The target is an immunity MXAN-0049 protein domain-containing protein from Cystobacterineae, and the sequence used here may be a single domain of it.

Target sequence: MEGQSEPYFILNALRIIRCIDDARCEEVRYWRPEDGDPDKVGQYRVVAGMRIDPSKVGDSHIFRPWGWTVALLVSERLKQVMEEEGITGTKFVEVA

The site has a charged part, formed by strand residues E27, R29 and R45, loop residues R32 and D37, and helical E34 and D35. It also has a largely nonpolar part, with strand residues V46, V47 and A48 and loop residues G49, W68 and V70. The binder is a 118-residue nanobody, numbered sequentially along its chain.

Starting design: QVKLEESGGGLVQAGGSLRLSCAASGSTSLISIMGWFRQAPGKEREFVADIDWDTGRTYYADSVKGRFTIYRDNYKNTVYLQMNSLKPEDTAVYYCNAFLRAYLRSYWGQGTQVTVSS

Backbone model:
Amino acid sequence: MEGQSEPYFILNALRIIRCIDDARCEEVRYWRPEDGDPDKVGQYRVVAGMRIDPSKVGDSHIFRPWGWTVALLVSERLKQVMEEEGITGTKFVEVA
Amino acid sequence: QVKLEESGGGLVQAGGSLRLSCAASGSTSLISIMGWFRQAPGKEREFVADIDWDTGRTYYADSVKGRFTIYRDNYKNTVYLQMNSLKPEDTAVYYCNAFLRAYLRSYWGQGTQVTVSS
């Protein structure tokens, strides 16, 4: 196989935005005080069918939603650039 | 993709018991949480109980705590809901739910009717 060794990088999305629109999500479940993890209370235990309030996002292109940082959110522009460059191994779901 | 099939619903007198079952098929290795919701006529669907597939921890709505027990079968991709001390207000269609954390997505069964007569 002919190729060049390319460097790789850690992607660490540092911006965290409180943007989840609970009422528009298909379903949310919260961490409760009785669940034994006091640092998690007020955060999400489950977010299915996530929806966000785009007015909270500003000009951000890559960030994580507060309380549900397993999700990585990107702008439509960033999605389009990745698709134009032929990047595979991703799945995008519209949330706004 | 995950397909969920509920069974065990029916008609029971107040104070009675029923056990619901939900069998999962398809991409079952990706399931993170399985559980139950219910919807009575004219009401919104509400959470009943779920179980974390990895830790075995269980979570219940306040309205069923102490009366309902959720548990899994370790050898089948099946979750159960044991419903004791049933009340007329428990009458609803009960839906199985599976949440796949890797896809941030839920799958739902077709529902099974539970009717509790006074």

All structures and binding outcomes described here come from computation rather than measurement. Each mutant is built on, and compared with, the best design so far, called the template. Mutations always refer to the binder.

In the starting model, the binder's framework residues F37 and F47 lie against target R29, while its CDR2 faces target D35, D37, R29 and R45. Its CDR3 reaches across the nonpolar part.

Y59K with S106N gives a large predicted loss. In the template, Y59 of CDR2 rests against target D35 and R45, while S106 of CDR3 only grazes target A48. The mutant cannot be placed with confidence. Lysine removes a flat ring and brings positive charge near target R45, which may be unfavorable, although the two mutations are not separated.

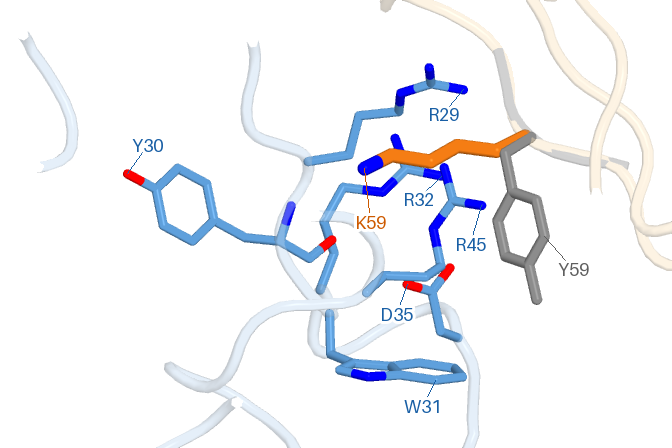
Y59K is overlaid on the template's pose near target D35 and R45, with the old side chain in gray, the new one in orange and target residues in blue. Only one of the repeated predictions is pictured each time, with dashes for its possible hydrogen bonds; the text goes by what most predictions agree on, which may be fewer bonds.

N97E with F99M also produces a large predicted loss, with no reliable pose. Both positions are in CDR3, where N97 hydrogen-bonds to target R29 and F99 covers target V46, V47, A48 and W68. Glutamate could in principle pair with the arginine, but it is longer than asparagine, and methionine lacks the broad face of phenylalanine.

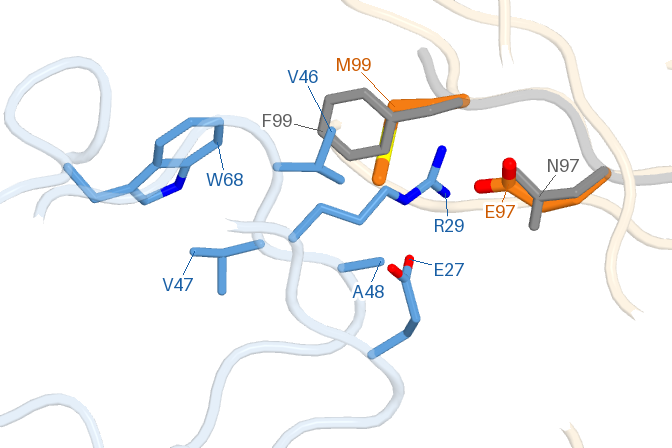
N97E and F99M are overlaid on the template's pose beside target R29, V46, V47, A48 and W68.

Y103F with L104P leaves predicted binding essentially unchanged. In CDR3, Y103 has no stable contact, whereas F103 meets target K91. P104 trades the leucine's contact with target W68 for one with V47, and forms a backbone hydrogen bond with target G49. Binder K65 loses its salt bridge to target E34. These changes may offset one another, and the starting design remains the template.

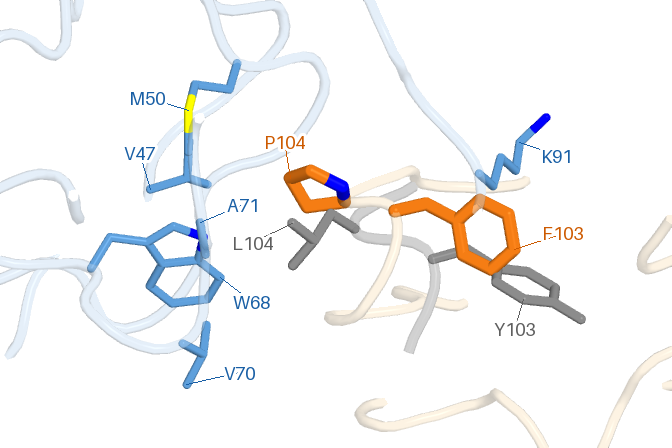
Y103F and L104P are shown with target V47, W68 and K91.

A large predicted loss follows from Y59Q with S106R. The ring lying against target D35 and R45 is again removed, a long cation replaces the serine near target A48, and no dependable pose emerges. Glutamine is neutral, so added charge at position 59 cannot be a common explanation for this mutant and the first.

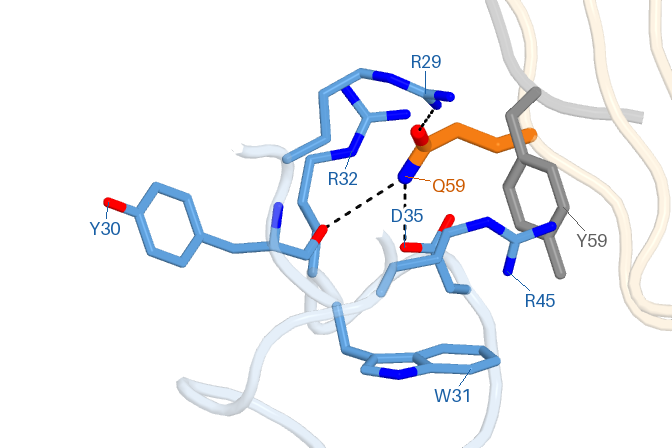
Y59Q is shown among target W31, R32, D35 and R45.

Y59G with L104V leads to a large predicted loss and an uncertain placement. Glycine leaves no side chain to meet target D35 and R45, and valine shortens the residue that reaches target W68. Since proline at 104 is tolerated in an earlier mutant, the missing tyrosine is the likelier cause.

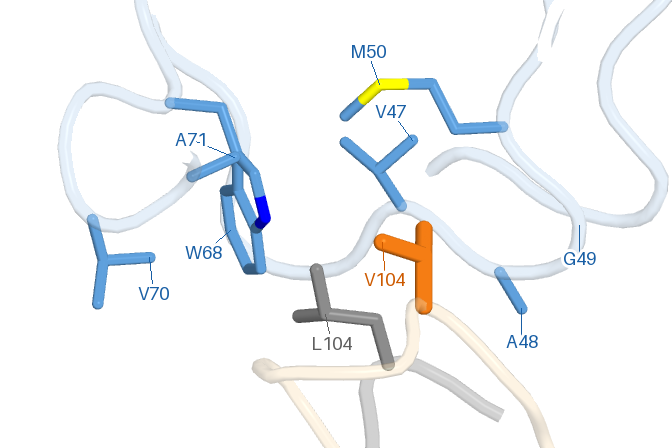
L104V is shown near target V47, G49 and W68.

For D50S with F99I, the result is a large predicted loss. D50 in CDR2 forms salt bridges with target R29 and R45, which serine cannot do. Isoleucine keeps position 99 hydrophobic but presents a branched shape to target V46 through A48 and W68. With no trustworthy pose, either mutation could be responsible.

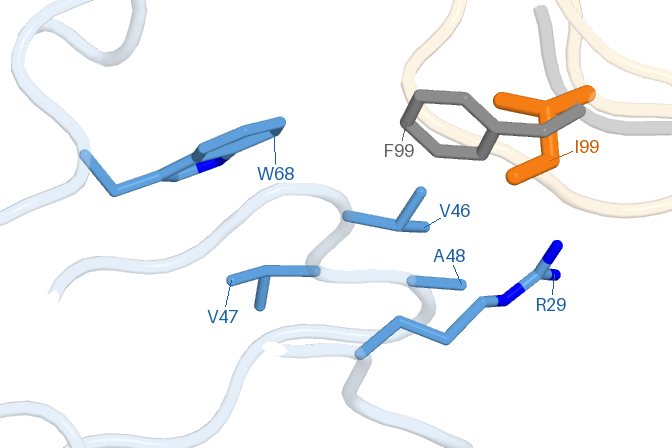
F99I is overlaid on the template's pose next to target V46, V47, A48 and W68.

The triple mutant Y59I, N97F and F99L shows a large predicted loss and has no well-defined pose. It replaces the rings at 59 and 99 with aliphatic groups and removes the hydrogen bond from N97 to target R29. Hydrophobic character alone appears insufficient across these positions.

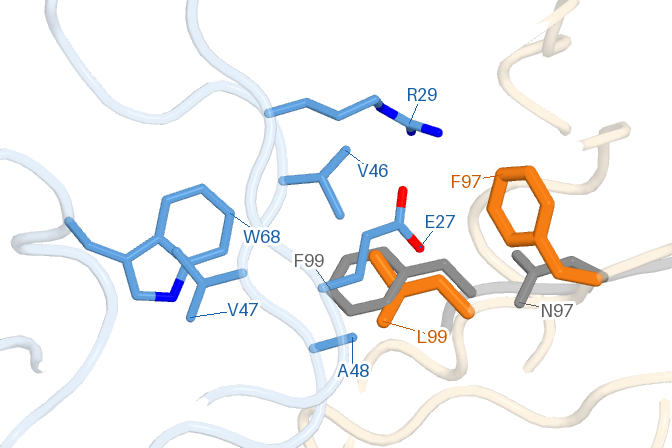
N97F and F99L are shown with target E27, R29, V47 and W68.

D50N with F99M likewise yields a large predicted loss. Asparagine keeps roughly the shape of aspartate but not the charge that pairs with target R29 and R45. Methionine again removes the ring from the nonpolar patch. The pose is unresolved, and the effect of charge cannot be told apart from that of the ring.

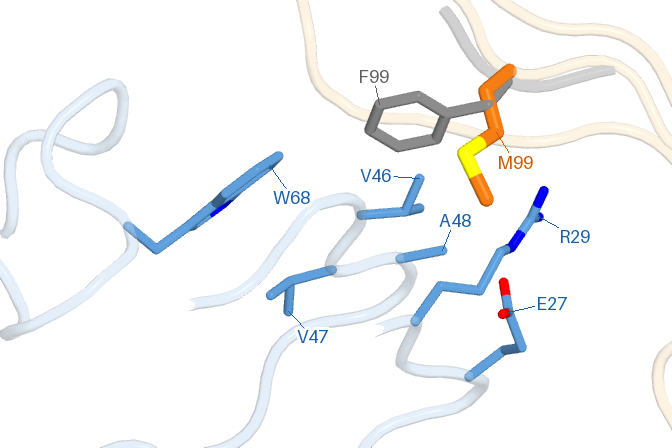
F99M is overlaid on the template's pose near target V46, V47, A48 and W68.

Combining N97Q, L104F and S106D causes a large predicted loss, again without a credible pose. Glutamine lengthens the amide that bonds to target R29, phenylalanine enlarges the residue against target W68, and aspartate adds negative charge in the vicinity of target E26 and E27. A misplaced amide or charge repulsion is plausible, but neither is isolated.

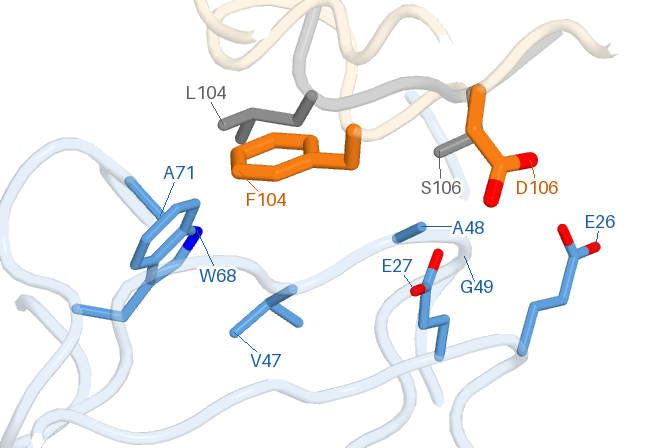
L104F and S106D are shown with target E26, E27, A48 and W68.

Y59H with S106T makes no appreciable predicted difference. H59 still lies against target R45, as the tyrosine does, and hydrogen-bonds to both R45 and D35. T106 only brushes target E26, E27 and A48. Elsewhere, binder R101 meets target W68 and binder L104 meets target M50. The tolerance of histidine suggests that a flat ring suits position 59. The mutations are not carried forward.

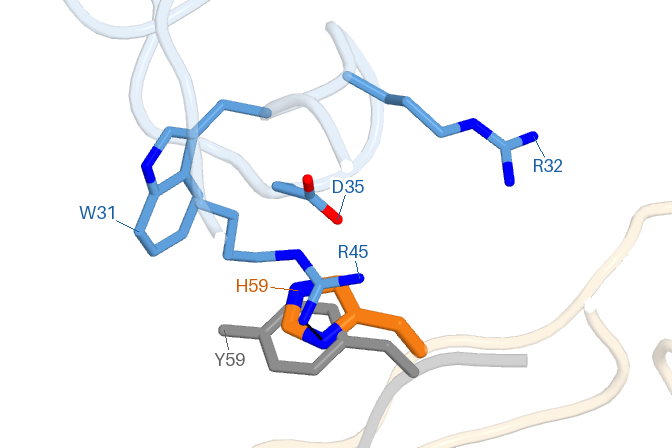
Y59H is shown with target W31, R32, D35 and R45.

R57L with R105K is also neutral in the prediction and is not kept. In CDR2, R57 forms a salt bridge with target D37 and a hydrogen bond to the backbone of target D35, whereas L57 makes no lasting contact. In CDR3, R105 sits near the like charge of target K91, while K105 just reaches target A48. Binder R101 and L104 again pick up target W68 and M50, respectively. The R57 contacts may be dispensable, or these other changes may compensate.

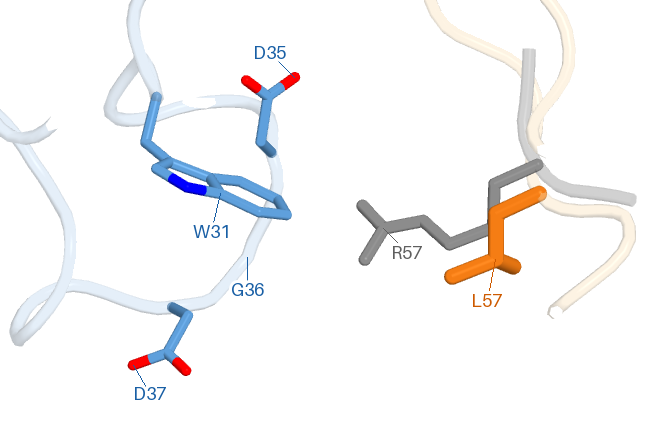
R57L is shown beside target W31, D35 and D37.

I33V, Y59R and L104Y together bring a large predicted loss. I33 in CDR1 has only marginal contact with target R29, R45 and V46, and L104 leans on target W68. The mutant cannot be positioned reliably. Arginine at 59 removes the ring and sets a positive charge by target R45, fitting the earlier pattern, though the other mutations may contribute.

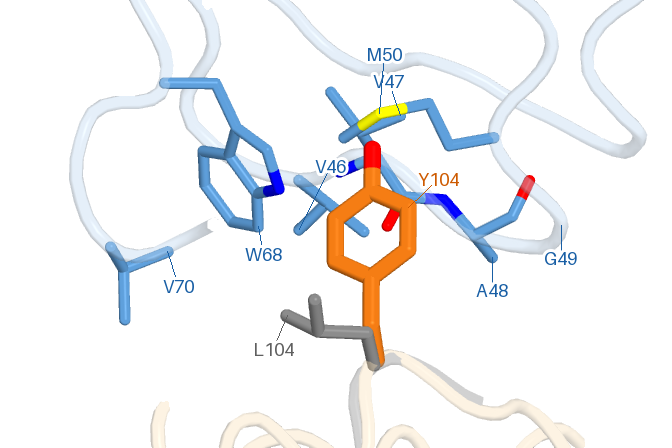
L104Y is overlaid on the template's pose near target G49, M50, W68 and V70.

F99Y with L104F gives a predicted gain and becomes the template. Y99 keeps the contacts with target V46, V47 and A48, gives up W68, and adds a hydrogen bond to the V47 backbone. F104 extends beyond the leucine's contact with target W68 to V70 and A71, and its backbone bonds to that of target G49. Wider nonpolar coverage and the new hydrogen bonds could both help. This also suggests that L104F is not the main cause of the earlier loss alongside N97Q and S106D.

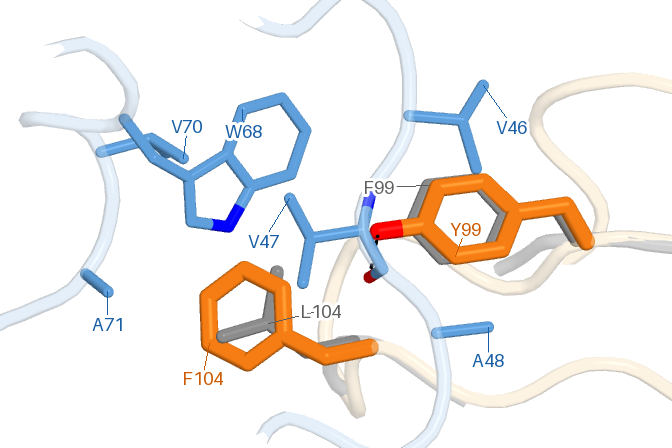
F99Y and L104F are shown against target V46, V47, A48, W68, V70 and A71.

On this template, Y59G with N97Y results in a large predicted loss, and the pose becomes uncertain. Glycine removes a ring that now touches target W31 as well as D35 and R45. Tyrosine puts a bulky group where the small amide of N97 bonds to target R29.

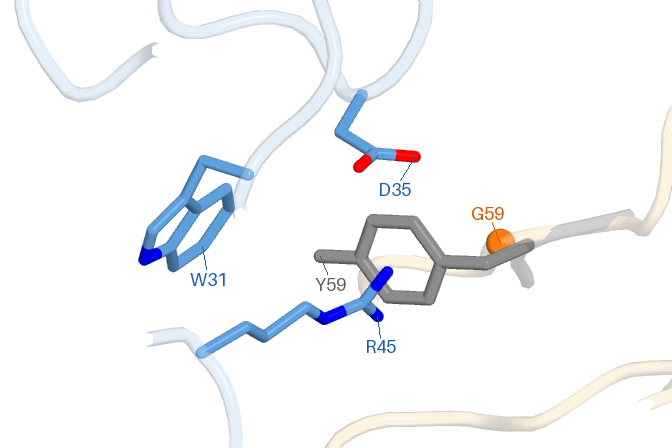
Y59G is shown with target W31, D35 and R45.

Y59K with S106A incurs a large predicted loss and leaves no convincing pose. S106 only skims target E26, E27, R29 and A48, so alanine is a modest change. The more probable cause is the loss of the Y59 ring from target W31, D35 and R45, since lysine here has now fared poorly with different partners at 106.

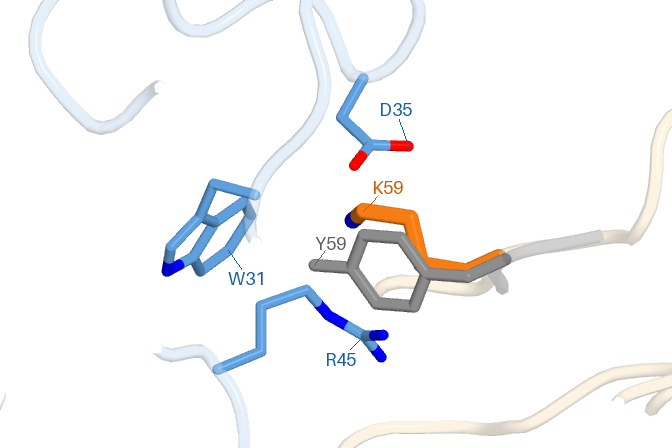
Y59K is shown near target W31, D35 and R45.

The outcome of I33A, R57Y and F104L is a large predicted loss. A33 loses the isoleucine's faint contacts, and Y57 retains none of the arginine's bonds to target D35 and D37. L104 keeps the backbone bond to target G49 and the W68 contact, but exchanges V70 and A71 for M50. Binder R101 also reaches target W68. Because R57L is tolerated earlier, the missing arginine contacts alone do not readily explain the size of the loss.

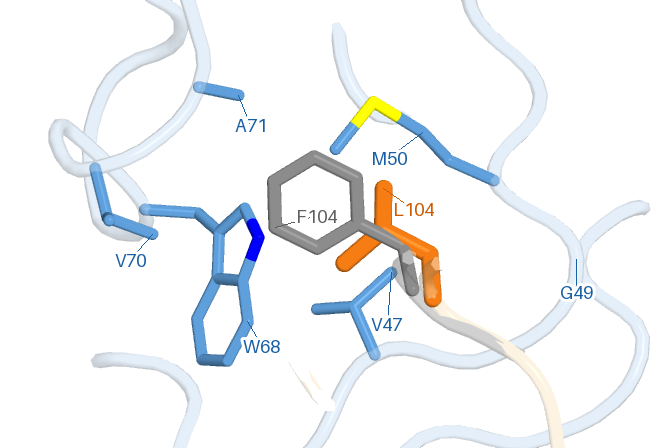
F104L is shown with target G49, M50, W68, V70 and A71.

G56D, Y99F and F104L produce a predicted loss. Position 56 in CDR2 has no persistent target contact as either residue. F99 regains target W68 but lacks the hydrogen bond to V47, and L104 gives up target V70 and A71 for M50 while still bonding to G49. This mutant is the starting sequence plus G56D, so the loss may simply reflect undoing the earlier gain.

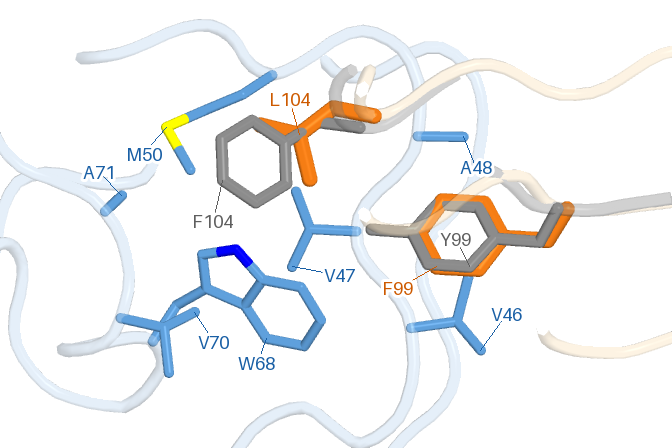
Y99F and F104L are shown with target V47, M50, W68, V70 and A71.

With Y99F, A102E and F104G, there is a predicted gain, and this mutant becomes the template. F99 again trades the hydrogen bond to target V47 for contact with W68. E102 in CDR3 lightly touches target V70, where alanine has no steady partner. G104 loses the phenylalanine's contacts with target W68, V70 and A71 but keeps the backbone bond to G49, and binder R101 now lies against W68. The contacts do not clearly explain the gain. Glycine may let the loop settle more comfortably, but no mutation is tested alone.

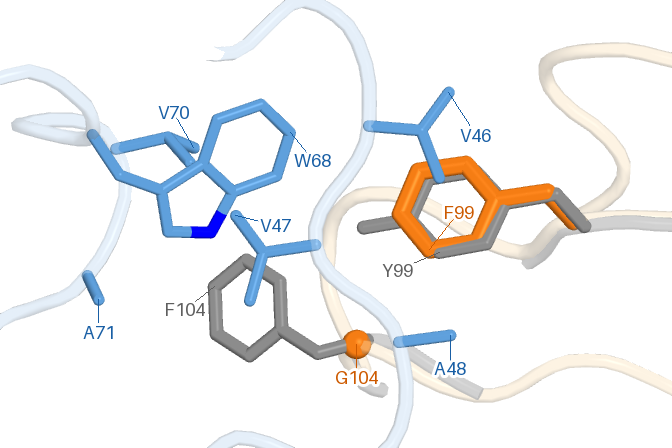
Y99F and F104G are shown beside target V46, V47, A48, W68 and V70.

D50E with S106L gives a large predicted loss. E50 preserves the salt bridges with target R29 and R45, and L106 presses against target E27 and A48, which serine only grazes. However, binder F47 and N97 both lose contact with target R29, and binder D62 loses its salt bridge with target R32. Binder R105 also comes near the like charge of target K91. The larger side chains may disturb the fit around R29 even though the charge at 50 is retained.

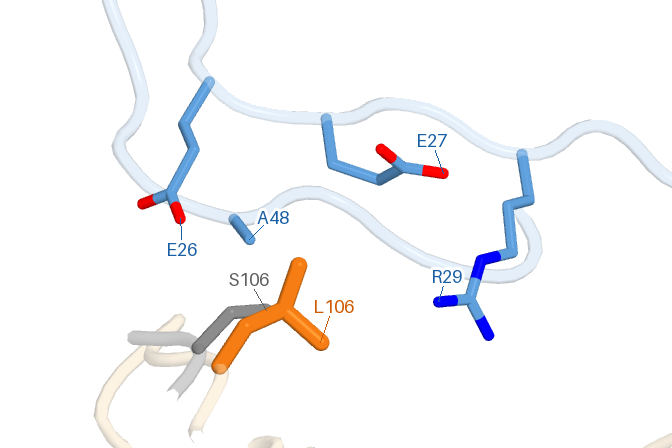
S106L is shown with target E26, E27, R29 and A48.

The best design overall is the Y99F, A102E and F104G mutant, which differs from the start only by A102E and L104G. It shows a large predicted gain over the starting design, and its interface is modelled with confidence.

Final design: QVKLEESGGGLVQAGGSLRLSCAASGSTSLISIMGWFRQAPGKEREFVADIDWDTGRTYYADSVKGRFTIYRDNYKNTVYLQMNSLKPEDTAVYYCNAFLREYGRSYWGQGTQVTVSS

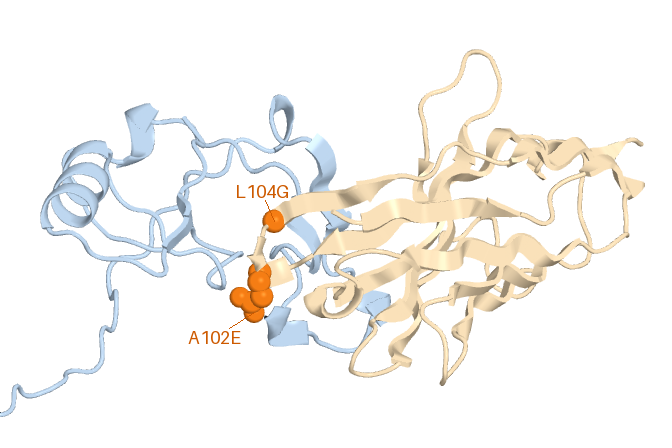
The final complex is shown with the target in pale blue, the binder in pale orange and the side chains that differ from the start as orange spheres.

The predictions favor a binder that fits closely around target R29 and R45. Binder D50 pairs with both arginines, N97 hydrogen-bonds to R29, and framework F37 and F47 lie against it. A short acid at 50 and a short amide at 97 appear best suited, since every mutant that alters either shows a large predicted loss, though always alongside other mutations. Binder R57, Y60 and D62 add polar contacts with target D35, D37 and R32, with R57 apparently replaceable in some settings.

The predictions also favor aromatic rings at two binder positions: tyrosine or histidine at 59, against target D35 and R45, and phenylalanine or tyrosine at 99, over target V46 through A48. Position 104 needs no large side chain, and both improved designs bond through its backbone to target G49. Glycine there, together with E102 and with F99 and R101 against target W68, is the best combination found. The changes to avoid are nonaromatic residues at 59 or 99, loss of charge or added length at 50, larger residues at 97 and, less certainly, bulky or charged residues at 106.